Minibinder variants against a Comamonadaceae lysozyme

The target was a lysozyme from Comamonadaceae: METYRIAIAALALSATGLVYIAQREGYSEQAYPDPVHGAKVATAGFGTTGADIKMGSTLPPVRALVRLRADASEKELALKRCMGEVALFPREWDAFVGLAYNTGSTPVCLNNERSGPSTIVRRLQAGDHKGACEAILLYDRAGPVNKPQDRCSHPDNRTCRGVWTDRLRLHAMCLGEPVQ

The starting binder was: VTLRDDKELSPDDAAFIEAVVDERAAQLEAGKLKIENRGERSRYAGLPLEEFHERMIPDMRAYLARHR

Predicted complex (target, then binder):
Amino acid sequence: METYRIAIAALALSATGLVYIAQREGYSEQAYPDPVHGAKVATAGFGTTGADIKMGSTLPPVRALVRLRADASEKELALKRCMGEVALFPREWDAFVGLAYNTGSTPVCLNNERSGPSTIVRRLQAGDHKGACEAILLYDRAGPVNKPQDRCSHPDNRTCRGVWTDRLRLHAMCLGEPVQ
Amino acid sequence: VTLRDDKELSPDDAAFIEAVVDERAAQLEAGKLKIENRGERSRYAGLPLEEFHERMIPDMRAYLARHR
Repeated sequence: METYRIAIAALALSATGLVYIAQREGYSEQAYPDPVHGAKVATAGFGTTGADIKMGSTLPPVRALVRLRADASEKELALKRCMGEVALFPREWDAFVGLAYNTGSTPVCLNNERSGPSTIVRRLQAGDHKGACEAILLYDRAGPVNKPQDRCSHPDNRTCRGVWTDRLRLHAMCLGEPVQ
Repeated sequence: VTLRDDKELSPDDAAFIEAVVDERAAQLEAGKLKIENRGERSRYAGLPLEEFHERMIPDMRAYLARHR
């Protein structure tokens, strides 16, 4: 099945990739306070936020999936612009879109200094697909890192281990390995 | 003539979401589906995880059938 990589201009998030994002985000028909930003930012559906989502909003399952797809499509467009003329397996695309859905497209496209391409983009443009998958594991922050335990990947981290679990799963997806 | 909100469901979205629902059903059958039920006031409120998925999948299919 995965014999040839496909130009990313022709790729789109798969149904499997969208289910993964939905699984990571969980579902609520009713809006609830965003876990990161609190009641100032309402969340509904499969982790959906935006100016149109308020406490009191509802998002039935099919509408929630349509919105999830639309939000993911915006990330896809951004990645297609920054990655250039590269070719990927569909599973690799799903993984990078899943990452960008969580982190935003900017950290996937640009290095921390925003002076040039990210490690992911650099490795893809060099043909190093395995190395690009490995670079997903660099995305191990949820906020300022003042001490080693603030990194989500640190064994003693107590605040964002779920981010690290997500990165391990995206890494496995990218490599075509079973997602735990 | 089909009367629908053009902002809510296009034919392309309907086809893709149907594929998503089929993938979810396949994962449920394989014992792999783990989408968390976060809603306290939804139609699925309080359901055990397996029943939540067993209820949500037919609901989505019925919705899609009505909007084809």

All structures and effects on binding described here were inferred by computation, not measured.

1. The first variant put leucine in place of Phe16, threonine in place of Arg38 and tyrosine in place of Met56. In the binder's first helix, Phe16 had touched target Ser14, Ala15, Leu18 and Arg69. Loop residue Arg38 had lain along target Glu25 to Ser28 and Tyr32, and Met56, in the second helix, against target Tyr27 and Pro61. The variant came out behind in the prediction, so the starting design remained the template for further swaps. Leucine reached only target Arg69, threonine grazed Tyr27, and tyrosine met Phe46 and Pro61. Lost packing, hydrogen bonds and salt bridges may all have contributed, but no single swap could be blamed.

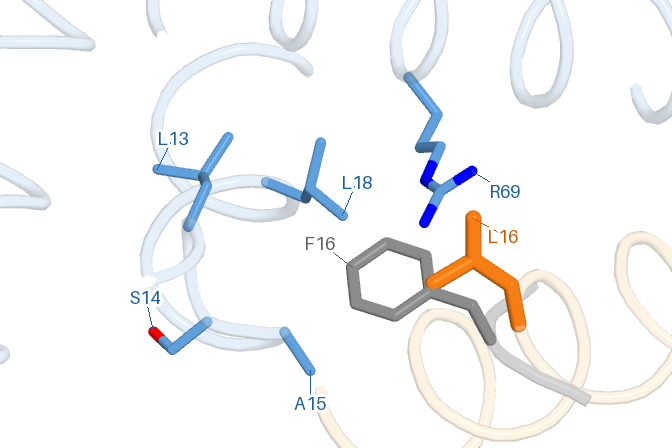
Leucine in place of Phe16 near target Leu18 and Arg69, with the old side chain gray, the new one orange and target residues blue. Here and below, any dashes link polar atoms that lie close in one sampled model; the text goes by what most predictions agree on, which may be fewer bonds.

2. Three loop swaps came together: glutamate in place of Arg4, arginine in place of Glu8 and lysine in place of Arg41. Arg4 had lacked a steady partner, Glu8 had brushed target Arg63, and Arg41 had rested on target Gln30. The prediction put this variant ahead, and it became the template. Glu4 formed a salt bridge with target Arg67 and a backbone hydrogen bond to Arg63, despite the target's negative Asp52 nearby. The other two positions kept their contacts, while binder Val1 gained backbone hydrogen bonds with target Gly56 and Thr58. An acid facing these arginines plausibly anchored the binder's N-terminus, though that swap was never tested alone.

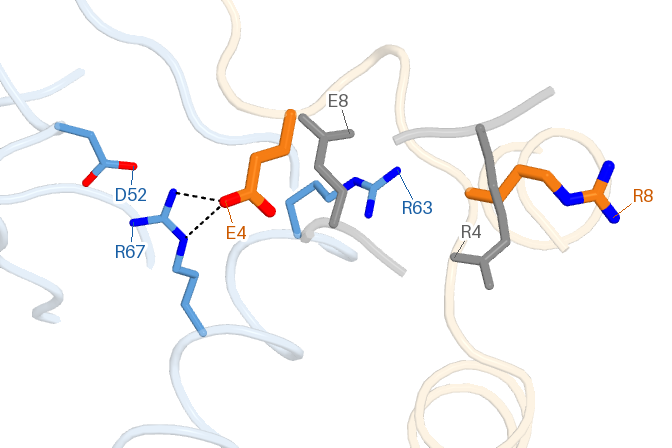
Glutamate in place of Arg4 and arginine in place of Glu8 near target Asp52, Arg63 and Arg67, with the old binder overlaid on the new pose.

3. Proline went in place of Asp13, a first-helix residue that had touched target Val66 and paired with Arg69. This variant fell behind the template in the prediction. Proline found no lasting contact, the binder shifted, and its N-terminal hydrogen bonds to target Gly56 and Thr58 disappeared. Removing the charge probably hurt, and proline may also have disturbed the helix.

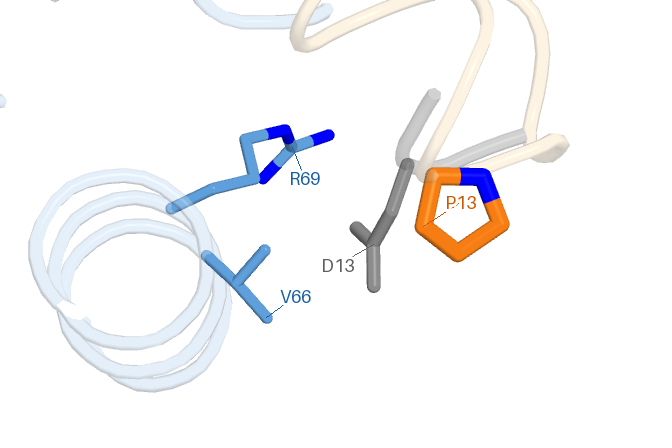
Proline in place of Asp13, with target Val66 and Arg69.

4. Proline was tried in place of Arg38, which had hydrogen-bonded to the target backbone at Glu25 and Tyr27 and lain against Gly26 to Ser28. The predicted result was about level, and the template was kept. Proline made no stable contact, and lacks the backbone NH needed to donate a hydrogen bond. The arginine's contacts apparently mattered less than their extent suggested.

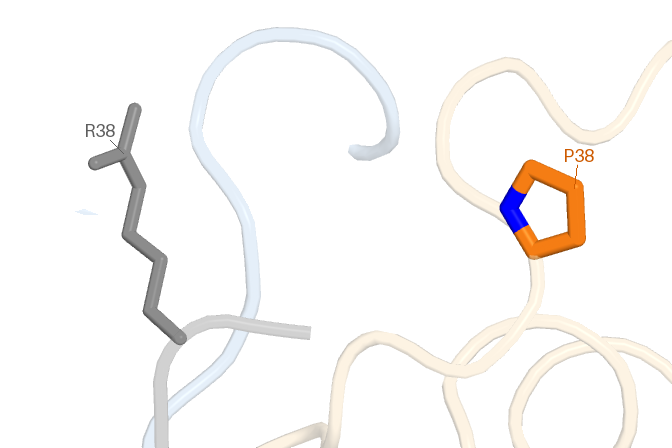
Proline in place of Arg38, with the old binder overlaid on the new pose.

5. This variant had tyrosine in place of Ile17, which had nestled from the first helix against target Val62, Leu65 and Val66. It came out far behind in the prediction. Tyrosine lay against target Val66 and Arg69, the binder moved, and N-terminal hydrogen bonds were lost. The long, polar-tipped ring was probably a poor fit for a hydrophobic patch that accommodated compact isoleucine.

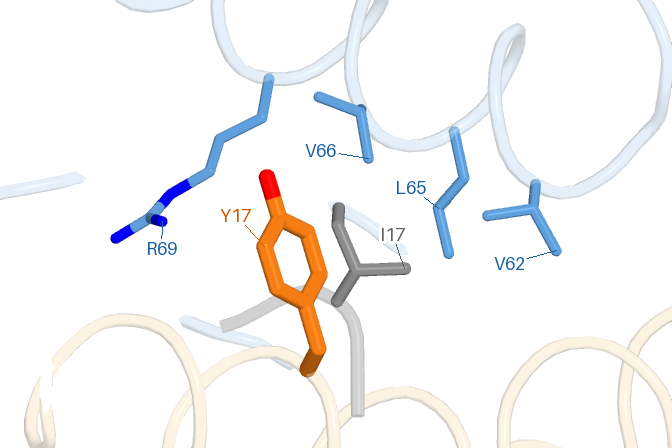
Tyrosine in place of Ile17, with target Val62, Leu65, Val66 and Arg69.

6. Alanine was put in place of Leu9, a loop residue that had leaned on target Val62 and Arg63. The prediction left the variant far behind. Alanine only skimmed target Val66, and the binder's first two residues lost hydrogen bonds to target Gly56 and Thr58. Leucine's bulk seemed both to cover the target surface and to position the N-terminal segment.

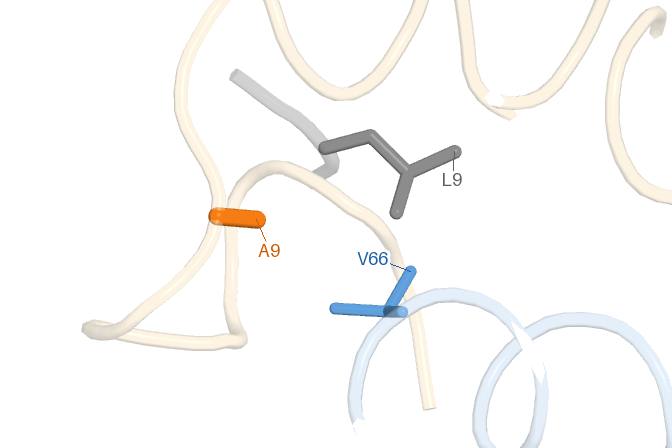
Alanine in place of Leu9 near target Val66, with the old binder overlaid on the new pose.

7. The swaps were serine in place of Glu23, histidine in place of Ile35 and histidine in place of Arg38. First-helix Glu23 had hydrogen-bonded to target Thr16 and touched Val19. In the loop, Ile35 had contacted target Ala22, Gln23, Gly26 and Phe46, and Arg38 the target stretch from Glu25 to Ser28. This combination landed far behind in the prediction. The binder could not be placed reliably, so there were no trustworthy contacts to explain the drop.

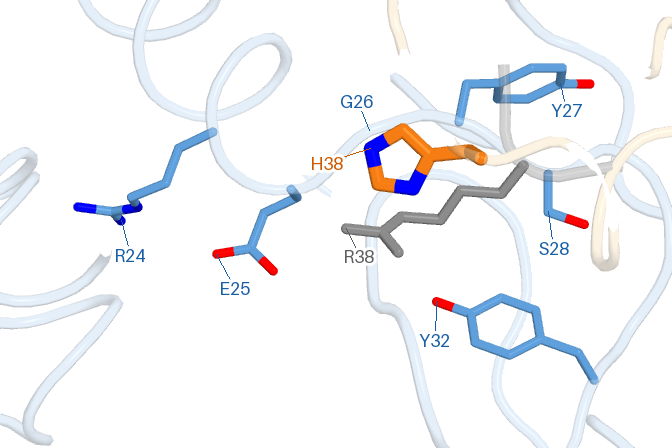
Histidine in place of Arg38 near target Arg24 to Ser28 and Tyr32, with the variant overlaid on the template's pose.

8. Tyrosine went in place of Glu4, glutamate in place of Leu9 and threonine in place of Tyr63. Glu4 had engaged target Arg63 and Arg67, and Leu9 target Val62 and Arg63. The binder's second-helix Tyr63 had covered target Pro60 and Val62 and hydrogen-bonded to Arg63. In the prediction, the variant trailed the template. The new tyrosine hardly reached target Arg63, and threonine kept only Val62. Glu9 paired with target Arg63 and touched Val66, which apparently did not offset the lost packing and N-terminal hydrogen bonds.

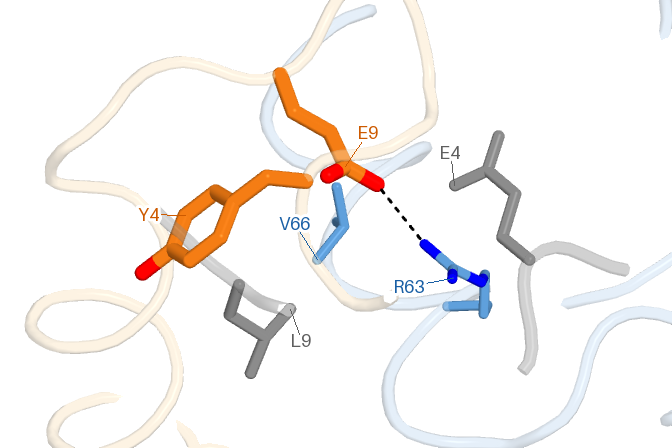
Tyrosine in place of Glu4 and glutamate in place of Leu9 near target Arg63 and Val66, with the old binder overlaid on the new pose.

9. This variant carried serine in place of Thr2, methionine in place of Leu9 and tyrosine in place of Lys32, all in loops. Thr2 had hydrogen-bonded to target Thr58 and touched Pro60, Leu9 had met target Val62 and Arg63, and Lys32 had grazed target Gln23. It came out behind in the prediction. Serine merely brushed target Thr58, methionine retained only Val62, and tyrosine had no steady partner. Binder Leu3 also left target Ile53 and Ser57, suggesting a loosened N-terminal segment.

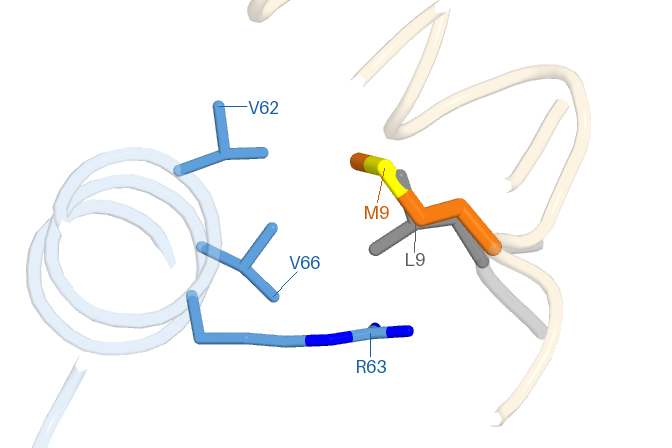
Methionine in place of Leu9, with target Val62, Arg63 and Val66.

10. Tyrosine in place of Phe16 added a hydroxyl to the ring that had sat among target Ser14, Ala15, Leu18 and Arg69. The prediction was roughly even, leaving the template unchanged. Tyrosine kept target Leu18 and Arg69 and hydrogen-bonded to the backbone of Leu13, perhaps balancing the packing it gave up.

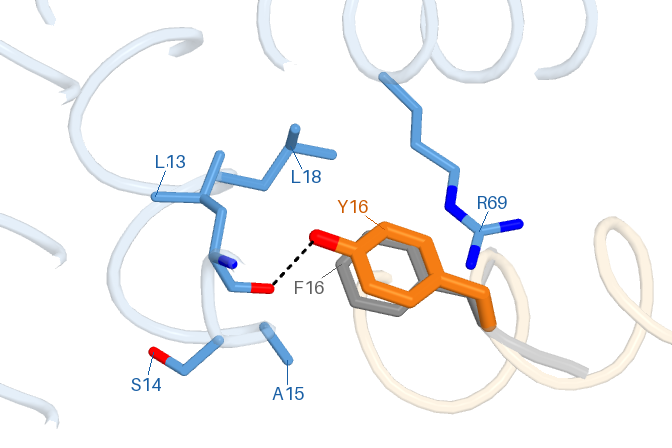
Tyrosine in place of Phe16, with target Leu13 to Ala15, Leu18 and Arg69.

11. Threonine went in place of Lys32, the loop residue in glancing contact with target Gln23. The variant moved ahead in the prediction and was adopted as the template. Threonine touched Gln23 just as lightly, and binder Lys41 lost contact with target Gln30. The contacts did not explain the gain.

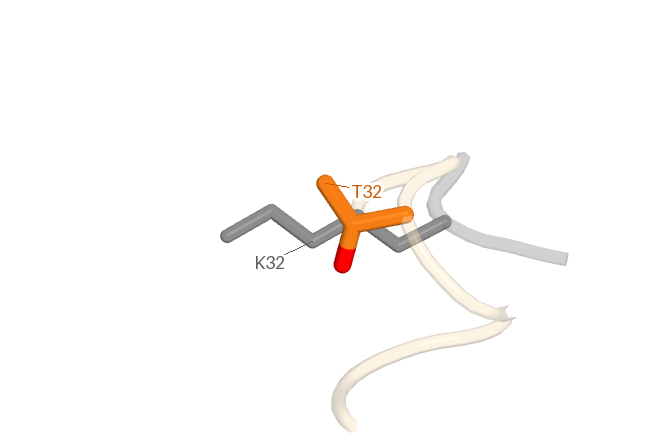
Threonine in place of binder Lys32.

12. Lysine was tried in place of Leu64, which had rested on target Val62 from the second helix. The variant dropped far behind in the prediction. No dependable arrangement of the complex emerged. A likely reason was the cost of bringing a charged side chain against a hydrophobic valine.

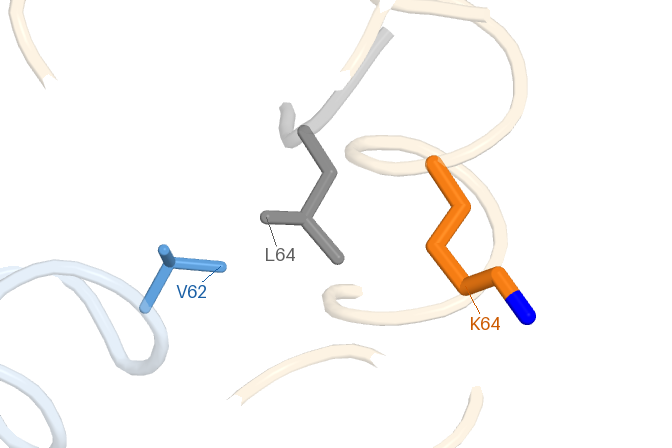
Lysine in place of Leu64, with target Val62.

13. The swaps were histidine in place of Phe16, methionine in place of Arg38 and tyrosine in place of Phe52. Phe16 had contacted target Ser14, Ala15, Leu18 and Arg69, Arg38 had followed target Glu25 to Tyr27, and second-helix Phe52 had met target Tyr27. The prediction showed little difference, and the template stayed. Histidine hydrogen-bonded to target Arg69, while methionine and tyrosine only grazed Tyr27. New interactions elsewhere, including a salt bridge from binder Glu36 to target Arg169, may have compensated for thinner packing.

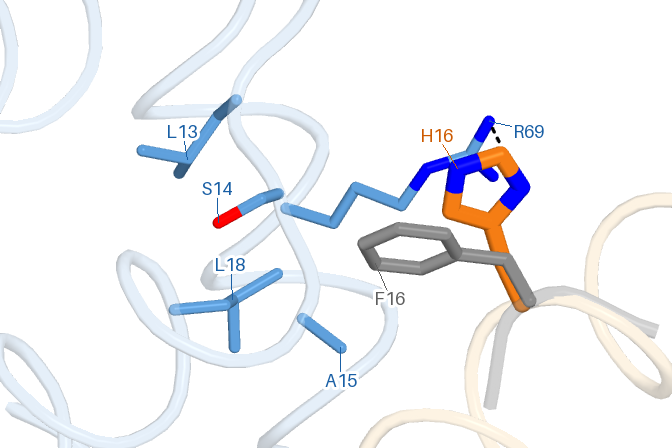
Histidine in place of Phe16, with target Leu13 to Ala15, Leu18 and Arg69.

14. Methionine went in place of binder Arg24, a first-helix residue that had lain against target Val19. This variant came out far ahead in the prediction and became the template. Methionine kept the same partner. Elsewhere, binder Lys34 traded packing on target Gln23 for a backbone hydrogen bond, and binder Tyr44 replaced Met56 against target Tyr27. With contacts so similar, the likeliest explanation was that an uncharged, hydrophobic side chain suited the valine better.

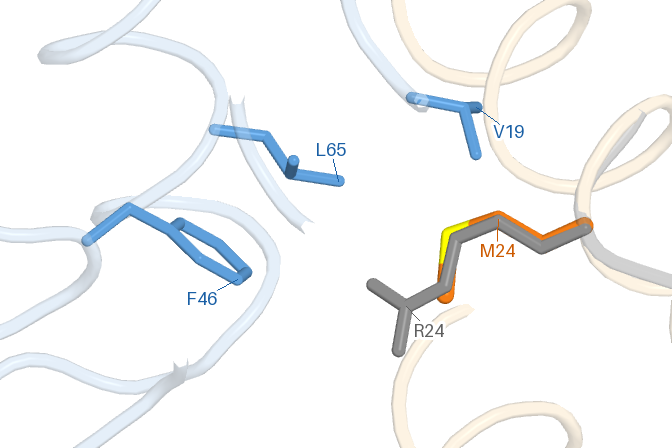
Methionine in place of binder Arg24, with target Val19, Phe46 and Leu65.

15. This variant combined glutamate in place of Leu9, valine in place of Ile35 and phenylalanine in place of Leu64. Leu9 had touched target Val62 and Arg63, Ile35 target Ala22 and Gln23, and Leu64 target Val62. The prediction placed it behind. Valine and phenylalanine kept their predecessors' partners, while glutamate paired with target Arg63 and touched Val66. N-terminal hydrogen bonds were lost, as in variant 8, which cast suspicion on the shared Leu9 swap without isolating it.

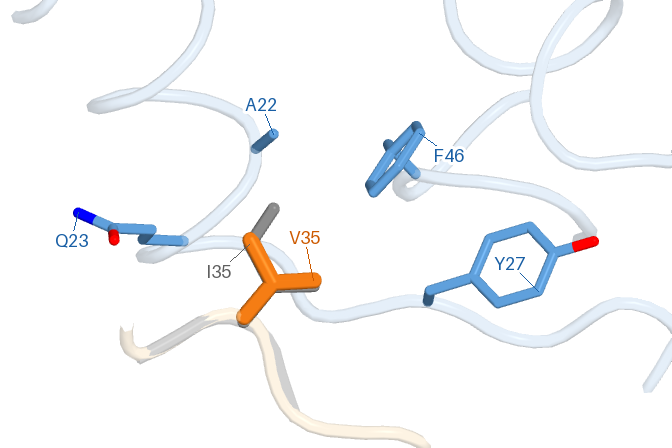
Valine in place of Ile35, with target Ala22, Gln23, Tyr27 and Phe46.

The best design was variant 14, far ahead of the start in the prediction. It carried Glu4, Arg8, Met24, Thr32 and Lys41: VTLEDDKRLSPDDAAFIEAVVDEMAAQLEAGTLKIENRGEKSRYAGLPLEEFHERMIPDMRAYLARHR

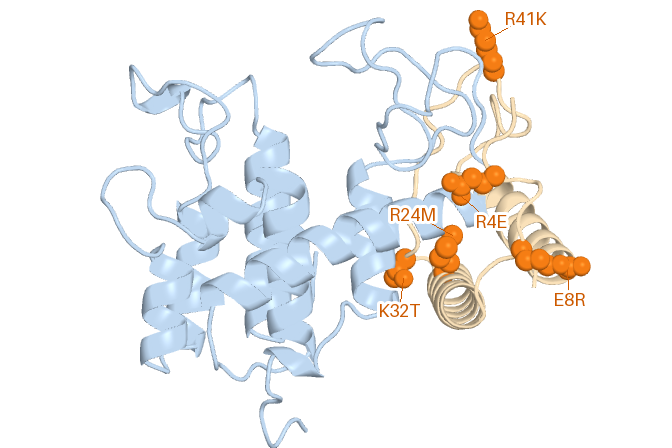
The whole final complex, with the target pale blue, the binder pale orange and side chains that differ from the start as orange spheres.

The predictions favored hydrophobic cover for target Val62, Leu65 and Val66, supplied by binder Leu9, Ile17 and Leu64. Alanine at 9, tyrosine at 17 and lysine at 64 were each very costly alone, and every variant that replaced Leu9 fell behind. Against target Val19, methionine was strongly preferred to arginine at binder position 24.

They also favored acids facing the target's arginines: binder Asp13 rather than proline by Arg69 and, less certainly, binder Glu4 by Arg67. The binder's N-terminal backbone pairing with target Gly56 and Thr58 looked worth protecting, since many variants that fell behind had lost it. Threonine was preferred to lysine at binder position 32, for no visible reason. There was more latitude at binder position 16, where tyrosine served about as well as phenylalanine, and at 38, where even proline made little predicted difference.